# Mutations in a minibinder against an UrcA family protein

The target is an UrcA family protein from a Deltaproteobacteria bacterium; the sequence shown may be one domain of it.

Target sequence: MLRTGSRLIVIGLGLGLAVGACKRDPAAAPPCGAVGSKLLVIARNNLDGGKAQHDDTTRRAVLAQLPAMRDALVHACEDTRWSEGVRRCMVAAVDHSAFEACRAQLTDAQRQALERRGSGSR

Starting binder, 66 residues and the first template: MDFISFFYLNFDGMSPEEKRPISRFGVKEYEENPDEDVSALGPAARMRRKQYVEKFRRFLEEEAAQ

The predicted pose of the binder on its target:
Amino acid sequence: MLRTGSRLIVIGLGLGLAVGACKRDPAAAPPCGAVGSKLLVIARNNLDGGKAQHDDTTRRAVLAQLPAMRDALVHACEDTRWSEGVRRCMVAAVDHSAFEACRAQLTDAQRQALERRGSGSR
Amino acid sequence: MDFISFFYLNFDGMSPEEKRPISRFGVKEYEENPDEDVSALGPAARMRRKQYVEKFRRFLEEEAAQ
């Protein structure tokens, strides 16, 4: 009677109980690779639109460092597990100042790890 | 708006040959745009920008003195 009905109703309707436990957040933070890609976009835009005149040798040398800078960012993001908020903030940044403002959400330890990883893939 | 603050990424781990063009780029960008439009940066980011330029200048000065 009441006992049987209550458990059957819960179990029957609860076929989705496992679904709830396996619920994935489709708005989950972007991967660290996307954060790195954003840095490259901003850096290339600034090199193309910068006010200062630079000779070609200097520009090429700076461009040559961008992949290593991107990789340092990605590795630090992965290894020190940057928050979803930081990763969303950085991927949404439209310019360097917005991107840099997101960095305020990093802890000092995360920032130091970022600085250590910058030359890992020379 | 320049991206001087991106050069903080492992500058100390770079070779002198890598540091030199980065340092020259950053100093020139700062000299031609010292505080232009940096009001959009927060206080910490503005401080980091100045600190990196000082680091770049110090590297170049130390090389010239050798």
């Amino acid at each position: 009677m009441l006992r049987t009905g209550s458990r059957l109703i819960v179990i029957g309707l609860g076929l989705g109980l496992a679904v709830g436990a396996c619920k994935r957040d489709p708005a989950a933070a972007p991967p660290c690779g996307a954060v790195g890609s954003k840095l490259l976009v901003i850096a290339r835009n600034n090199l193309d639109g910068g006010k200062a005149q630079h000779d070609d040798t200097t520009r090429r040398a700076v461009l040559a460092q961008l992949p290593a800078m991107r990789d340092a960012l990605v590795h630090a993001c992965e290894d020190t597990r940057w928050s979803e908020g930081v990763r969303r903030c950085m991927v949404a940044a439209v310019d360097h100042s917005a991107f840099e403002a997101c960095r305020a959400q990093l802890t000092d330890a995360q920032r130091q790890a970022l600085e250590r990883r910058g030359s890992g893939s020379r | 708006m320049d991206f001087i603050s991106f050069f903080y990424l492992n500058f100390d781990g770079m070779s002198p040959e890598e540091k030199r063009p980065i340092s020259r780029f950053g100093v020139k960008e700062y000299e031609e745009n010292p505080d232009e439009d940096v009001s959009a940066l927060g206080p910490a980011a503005r401080m980091r920008r100045k600190q990196y330029v000082e680091k770049f200048r110090r590297f170049l000065e130390e090389e010239a003195a050798q």

All the structures here, and all the verdicts on binding, come from a prediction model; nothing has been measured in a lab.

## F25E

Rate F25E on the starting template: helps, hurts, or neutral? It is predicted to hurt, and by a large margin, so the template stays as it is. Position 25 sits in the binder's second helix. In the template, F25 lies against the target's L47, H54, T58 and V62, a patch that is largely apolar with a polar rim. For E25 the model settles on no reliable placement, so there are no new contacts to read. The likely reason is charge: glutamate brings a negative group to a spot where the phenylalanine ring was resting on leucine and valine.

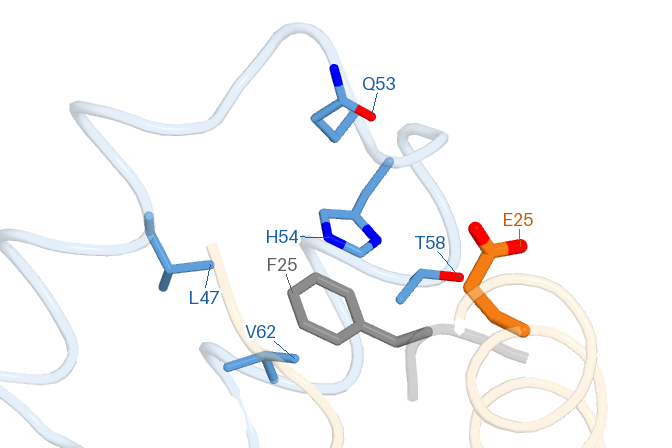
Close-up of F25E with the target's L47, Q53, H54, T58 and V62; the old side chain is gray, the new one orange and the target's residues blue. In every panel, a dashed line is a polar contact in that particular model; some don't hold up in repeat predictions, and the text doesn't count them.

## F25H

Estimate whether F25H improves, impairs, or maintains binding. It likely impairs it, plainly though less severely than the glutamate did, and the template is unchanged. The residue being replaced is the same F25, with the same four target neighbors: L47, H54, T58 and V62. Histidine keeps an aromatic ring, but a smaller and more polar one. Again the model gives no dependable position for the new side chain. A reasonable inference is that this patch wants apolar bulk as well as a ring, and histidine offers less of it.

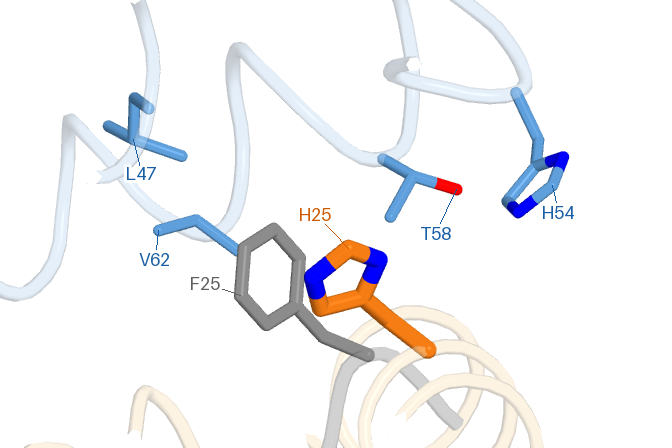
Close-up of F25H with the target's L47, H54, T58 and V62.

## F3L

Is the F3L mutant a stronger binder than the template? No, the two are predicted to be about equivalent, and the template is kept. F3 is at the start of the binder's first helix, where it touches the target's A43, N46, L47 and H96. L3 holds on to the first three and gives up H96. Around it, small trades take place: the backbone of the binder's M1 now hydrogen-bonds to the backbone of H96, while D2 loses its own backbone bond to H96 and S5 loses its hydrogen bond to the target's E100. Leucine is still apolar and fairly large, which probably explains why so little changes overall.

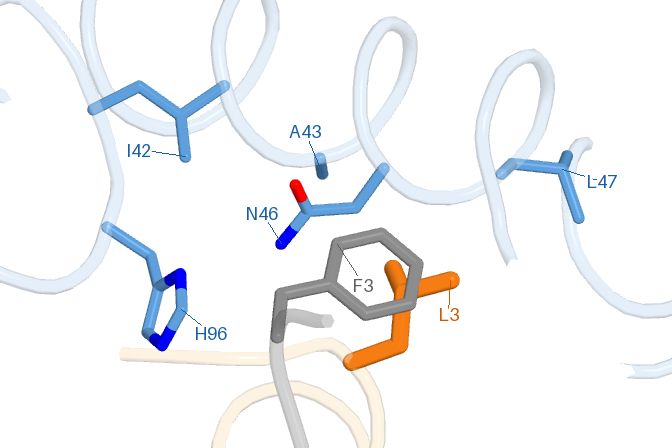
Close-up of F3L with the target's I42, A43, N46, L47 and H96.

## F6Y

Would the F6Y mutant outcompete the template for the target? Yes, plausibly it would; the prediction is plainly better, and F6Y is carried forward into a new template. F6 is in the first helix, against the target's L39, I42, H96 and F99. Y6 keeps L39, H96 and F99, exchanges I42 for M69, and gains a hydrogen bond to the target's E100. Nearby, the binder's N10 picks up a hydrogen bond to the backbone of A68, and E18 now hydrogen-bonds to Q65. Tyrosine retains the aromatic ring and adds a polar hydroxyl, so it can plausibly serve both the greasy and the polar neighbors here.

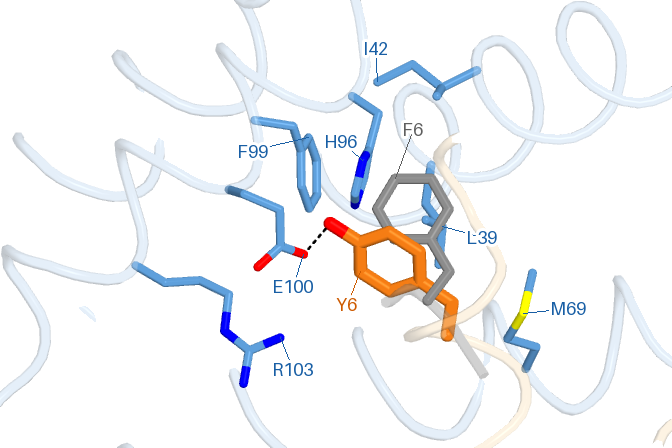
Close-up of F6Y with the target's L39, I42, M69, H96, F99, E100 and R103.

## L9K

Rate L9K on the template that carries Y6: helps, hurts, or neutral? It is predicted to help, and by a large margin, so L9K joins the template. In the first helix, L9 has been resting on three apolar target residues, A72, L73 and L114. K9 leaves them and lies along G118 and S119 instead, and the whole binder shifts on the target. With that shift, M1 reaches M69 and makes a backbone hydrogen bond to E100, and F3 gains L66. There are losses too: D2's backbone bond to H96, F3's contact with N46 and Y6's contact with L39. The contacts alone do not explain so large a gain. Lysine's charge may simply suit the more polar surroundings it reaches, but the shifted pose makes that a tentative reading.

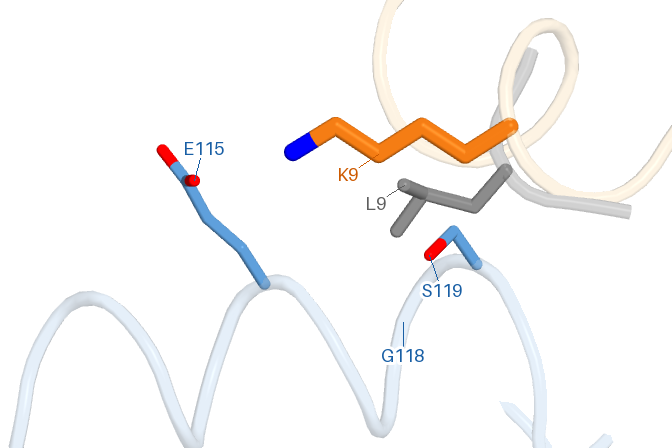
Close-up of L9K with the target's E115, G118 and S119, the old binder laid onto the new pose.

## F3E

Estimate whether F3E improves, impairs, or maintains binding in the template with Y6 and K9. It likely impairs binding severely, and the template stays put. In this template F3 is well buried against the target's A43, L47, V62, L66 and M69. With E3 the binder is placed differently, and the new side chain has only loose contact with G33, A34 and S37, a different part of the target. Swapping a large apolar ring for a charged chain probably forfeits the packing that held this end of the helix in place, at least while the rest of the template is unchanged.

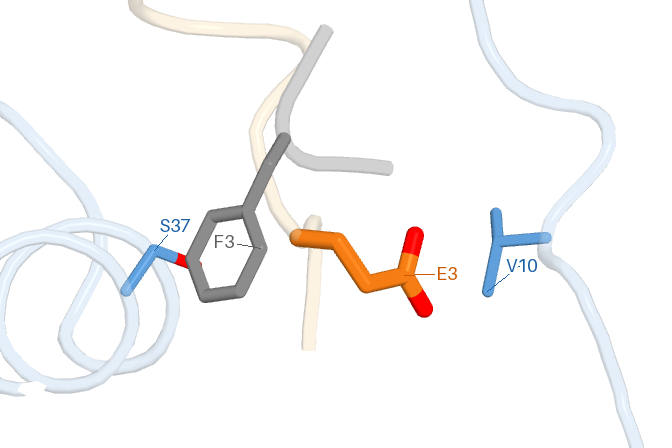
Close-up of F3E with the target's V10 and S37, the old binder laid onto the new pose.

## Y6D, E18L and E29L

Is the mutant with Y6D, E18L and E29L together a stronger binder than the template? No, it is predicted to be far weaker, and none of the three is kept. In the template, Y6 lies against the target's M69 and G118 and hydrogen-bonds to the backbone of M69. E18, in the second helix, is only loosely near Q65. E29, further along that helix, hydrogen-bonds to H54 and rests against it. None of the replacements gets a trustworthy placement. Two of these positions had real contacts to lose, but with three mutations made at once the damage cannot be assigned to any one of them.

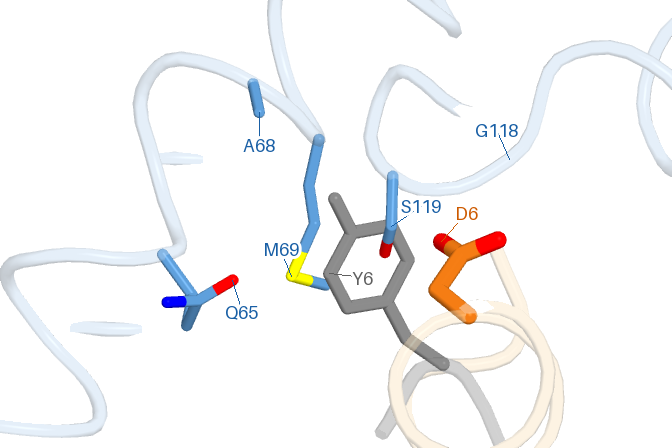
Close-up of Y6D with the target's Q65, A68, M69, G118 and S119.

## N10D

Would the N10D mutant outcompete the template for the target? No, plausibly it would lose, and by a wide margin; the template is unchanged. N10 is in the first helix, and its side chain hydrogen-bonds to the backbone of the target's G118. D10 loses that bond and is left with only slight contact along G118, S119, G120 and S121. Elsewhere E29 gains a hydrogen bond to the target's N46, while F3 loses V62. Asparagine and aspartate are nearly the same size, so the likely culprit is the swap of a neutral amide for a negative charge.

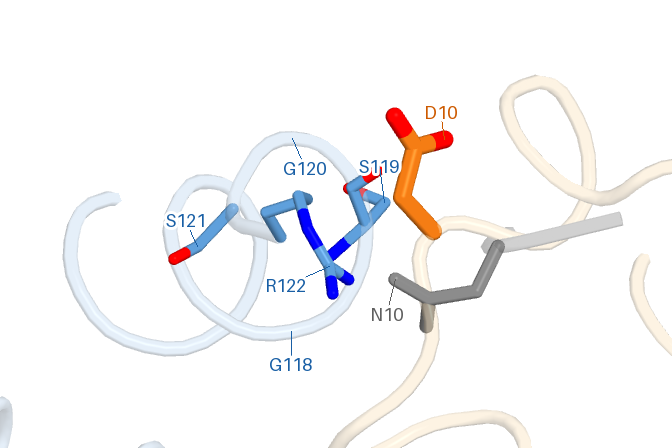
Close-up of N10D with the target's G118, S119, G120, S121 and R122.

## D2N

Rate D2N: helps, hurts, or neutral? It is predicted to be neutral, and the template keeps D2. This residue is in the short loop before the first helix, loosely near the target's M69, H96 and E100. N2 stays just as loosely near M69 and H96. The only other listed change is that the binder's K28 no longer touches A52. A side chain with so little hold on the target probably has little to lose when its charge is removed.

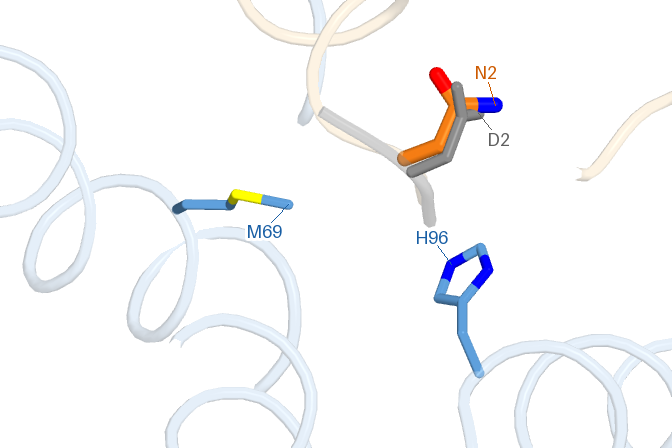
Close-up of D2N with the target's M69 and H96.

## F3E, Y6F and D37S

Estimate whether F3E, Y6F and D37S, made together, improve, impair, or maintain binding. They likely improve it, plainly, and all three enter the template. Position 6 is therefore back to the phenylalanine of the starting design.

E3 now touches the target's A43, M69 and H96, and hydrogen-bonds to H96. F6 gives up tyrosine's bond to the backbone of M69 but still lies against M69 and G118, and adds A68. In the loop after the second helix, D37 had a hydrogen bond to S97; S37 rests on H96 instead. E29 also gains a hydrogen bond to N46.

The same F3E, made alone in the same template, was predicted to be far worse. Its effect seems to depend on its companions, but nothing here shows whether Y6F, D37S or both make the difference.

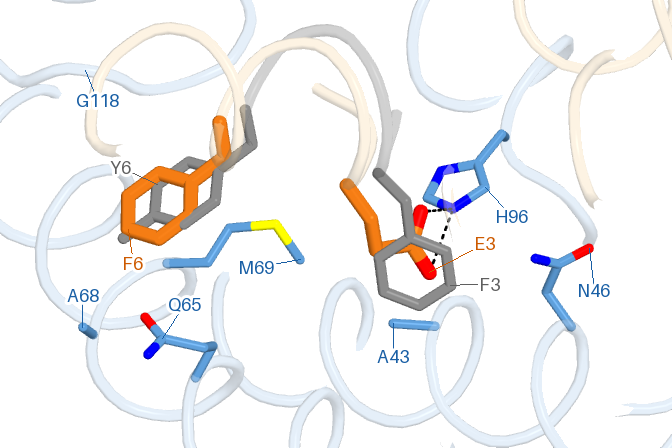
Close-up of F3E and Y6F with the target's A43, N46, Q65, A68, M69, H96 and G118.

## P21H

Is the P21H mutant a stronger binder than the template, which now has E3, F6, K9 and S37? No, it is predicted to be far weaker, and P21 stays. P21 is in the second helix, against the target's T57, T58 and A61. H21 keeps all three neighbors and even gains a hydrogen bond to T58, so its own contacts do not account for the result. The binder shifts, however: D2 loses H96, I22 loses A61 and F25 loses T58. Perhaps the bulkier histidine pushes the helix away from a fit that the smaller proline allowed.

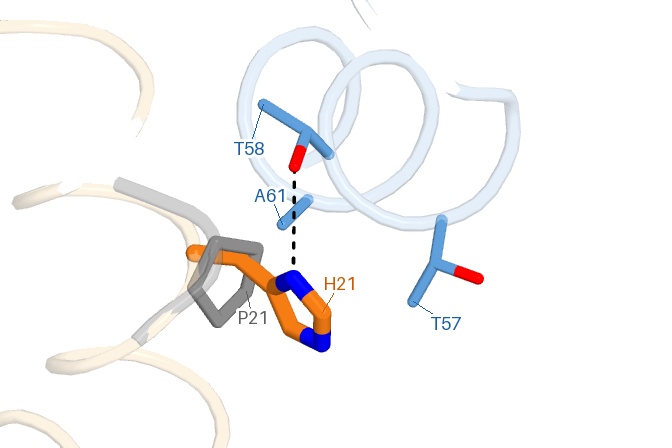
Close-up of P21H with the target's T57, T58 and A61.

## K28R

Would the K28R mutant outcompete the template for the target? Plausibly not; they look evenly matched, and K28 is retained. This residue is in the second helix, where it hydrogen-bonds to the backbone of the target's Q53 and lies against Q53 and H54. R28 keeps the hydrogen bond and the contact with H54, and touches A52 in place of Q53. Away from the site, the binder's K9 gains a salt bridge with E115. Lysine and arginine are both long and positively charged, which probably explains why either one serves.

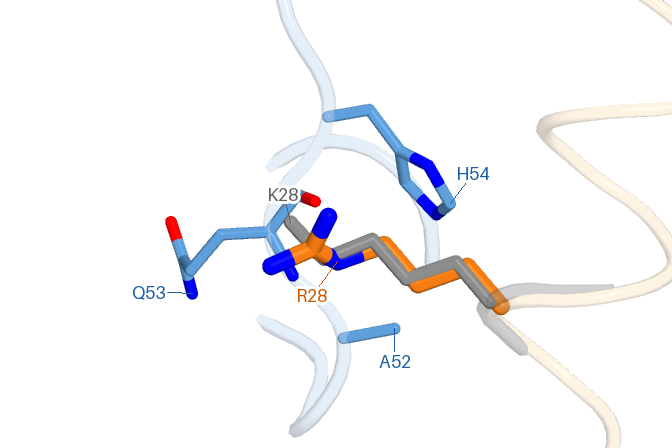
Close-up of K28R with the target's A52, Q53 and H54.

## N33Y

Rate N33Y: helps, hurts, or neutral? It is predicted to hurt, and badly, so the template is unchanged. N33 sits in the loop that follows the second helix and rests on the target's K51. Y33 finds no lasting contact with the target, and the binder shifts. D2 loses H96, I22 loses V62 and K28 loses its packing against Q53. Tyrosine is much larger than asparagine, and a plausible reading is that the loop has no room for it here.

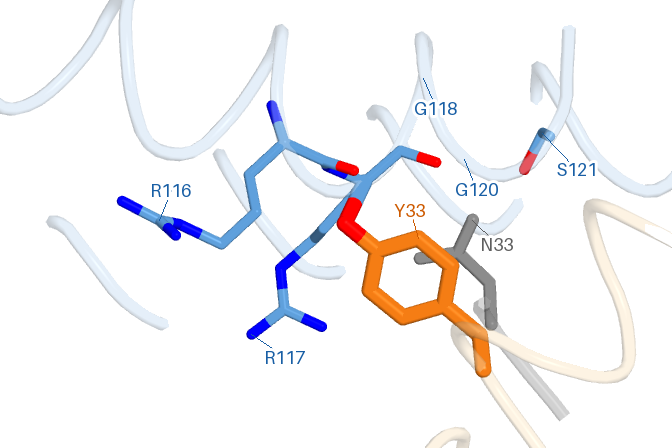
Close-up of N33Y with the target's R116, R117, G118, G120 and S121, the old binder laid onto the new pose.

## E29L

Estimate whether E29L improves, impairs, or maintains binding. It likely impairs it severely, and E29 stays in the template. In the second helix, E29 hydrogen-bonds to the target's N46 and H54 and lies against H54. L29 is left with a glancing contact to N46. Other contacts go as well: D2 with H96, E3's hydrogen bond to H96, and E32 with A52. Leucine's side chain cannot form hydrogen bonds, so it probably leaves two polar target residues without their partner.

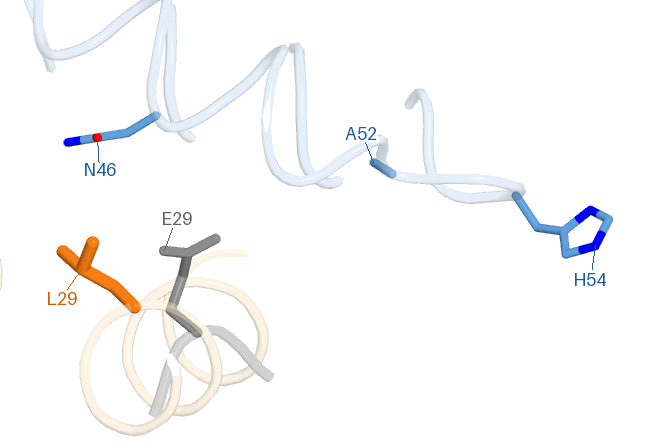
Close-up of E29L with the target's N46, A52 and H54.

## D2R

Is the D2R mutant a stronger binder than the template? No, it is predicted to be plainly weaker, and D2 is kept. In the current template D2, in the loop before the first helix, rests on the target's H96. R2 keeps that neighbor, adds E100, and makes a backbone hydrogen bond to E100. On paper this looks like a gain, with a positive side chain beside a negative one. The contacts do not explain the weaker prediction.

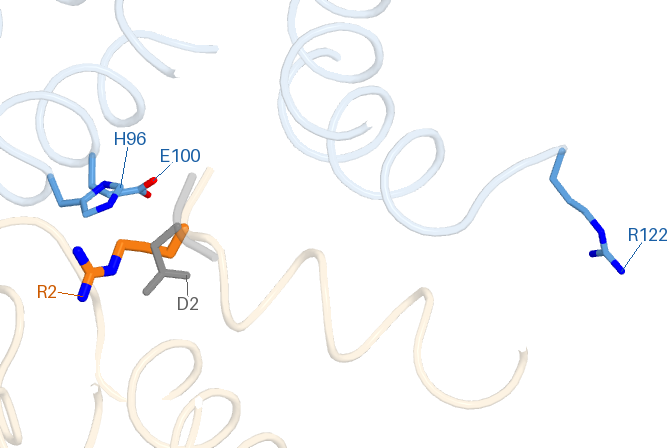
Close-up of D2R with the target's H96, E100 and R122.

## F6L

Would the F6L mutant outcompete the template for the target? No, plausibly it would lose heavily, and the template keeps F6. This first-helix phenylalanine lies against the target's A68, M69 and G118. For L6 the model offers no placement worth trusting. Leucine is apolar too, so greasiness alone does not seem to be enough; the likely loss is the larger, flat aromatic ring, which both phenylalanine and tyrosine supply.

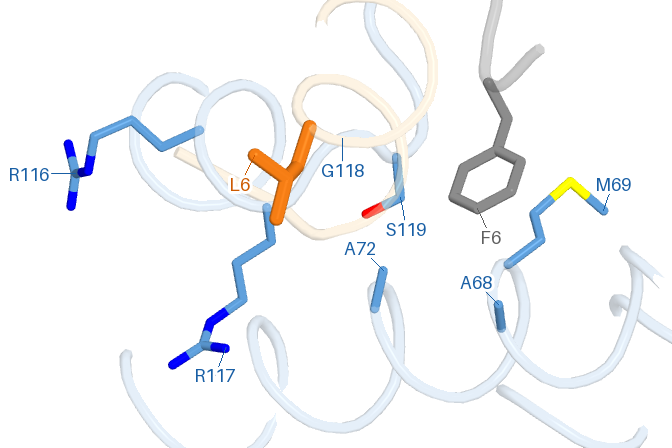
Close-up of F6L with the target's A68, M69, A72, R116, R117, G118 and S119, the mutant laid onto the earlier design's pose.

## S5D

Rate S5D: helps, hurts, or neutral? It is predicted to hurt, by a large margin, and S5 stays. Although S5 is in the first helix, among residues that do touch the target, it has no lasting target contact of its own in this template. D5 has no reliable placement either. The contacts therefore give no explanation for the drop.

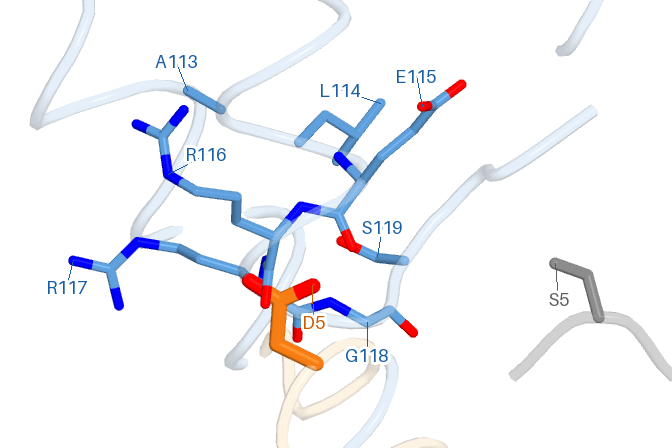
Close-up of S5D with the target's A113, L114, E115, R116, R117, G118 and S119, the mutant laid onto the earlier design's pose.

## F25W, E36A and Y52V

Estimate whether F25W, E36A and Y52V, made together, improve, impair, or maintain binding. They likely impair it severely, and the template stands. F25 still lies against the target's L47, H54, T58 and V62. E36, in the loop after the second helix, is only loosely near S97, and Y52, in the third helix, has no lasting target contact. None of the three new side chains is placed with confidence. F25 has the most contact to lose, but the mutations came together, so tryptophan cannot be blamed on its own.

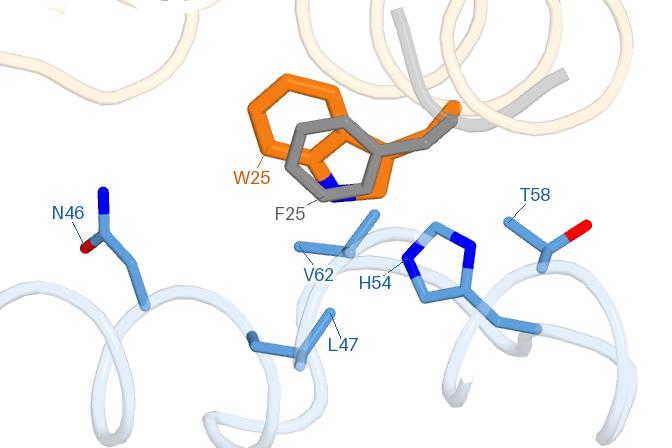
Close-up of F25W with the target's N46, L47, H54, T58 and V62.

## The final design

The best design is the template that came out of F3E, Y6F and D37S. It differs from the starting binder at three positions, F3E, L9K and D37S, and is predicted to bind far better.

Final binder: MDEISFFYKNFDGMSPEEKRPISRFGVKEYEENPDESVSALGPAARMRRKQYVEKFRRFLEEEAAQ

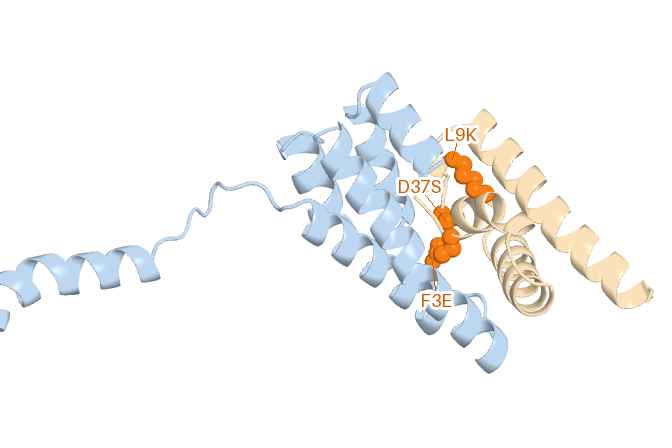
The whole final complex, with the target pale blue, the binder pale orange, and the side chains that differ from the start shown as orange spheres.

## What this target wants from a binder

The predictions favor a large aromatic side chain at two binder positions. At 25, phenylalanine fills the patch formed by the target's L47, H54, T58 and V62; glutamate and histidine both fare worse, and tryptophan was tried only alongside other mutations. At 6, phenylalanine and tyrosine each appear in improved templates, while leucine is predicted to be much worse.

They also favor particular polar groups. Glutamate at 29 answers the target's N46 and H54, and leucine there loses heavily. Asparagine at 10 looks better than aspartate. At 28, a long positive chain suits the target's Q53 and H54, whether lysine or arginine. Lysine at 9 is the largest single gain, although the pose shifts with it and the reason stays unclear.

Position 3 depends on its setting: leucine matched phenylalanine in the starting design, and glutamate failed alone but did well together with Y6F and D37S. Position 2 tolerates asparagine but not arginine.

What the predictions advise against is a charge in the aromatic patch at 25, an apolar side chain in place of E29, and added bulk at P21 or N33. They also caution against judging by contacts alone: P21H and D2R both gain a hydrogen bond and still rank lower, and S5D falls far without any lasting contact to lose.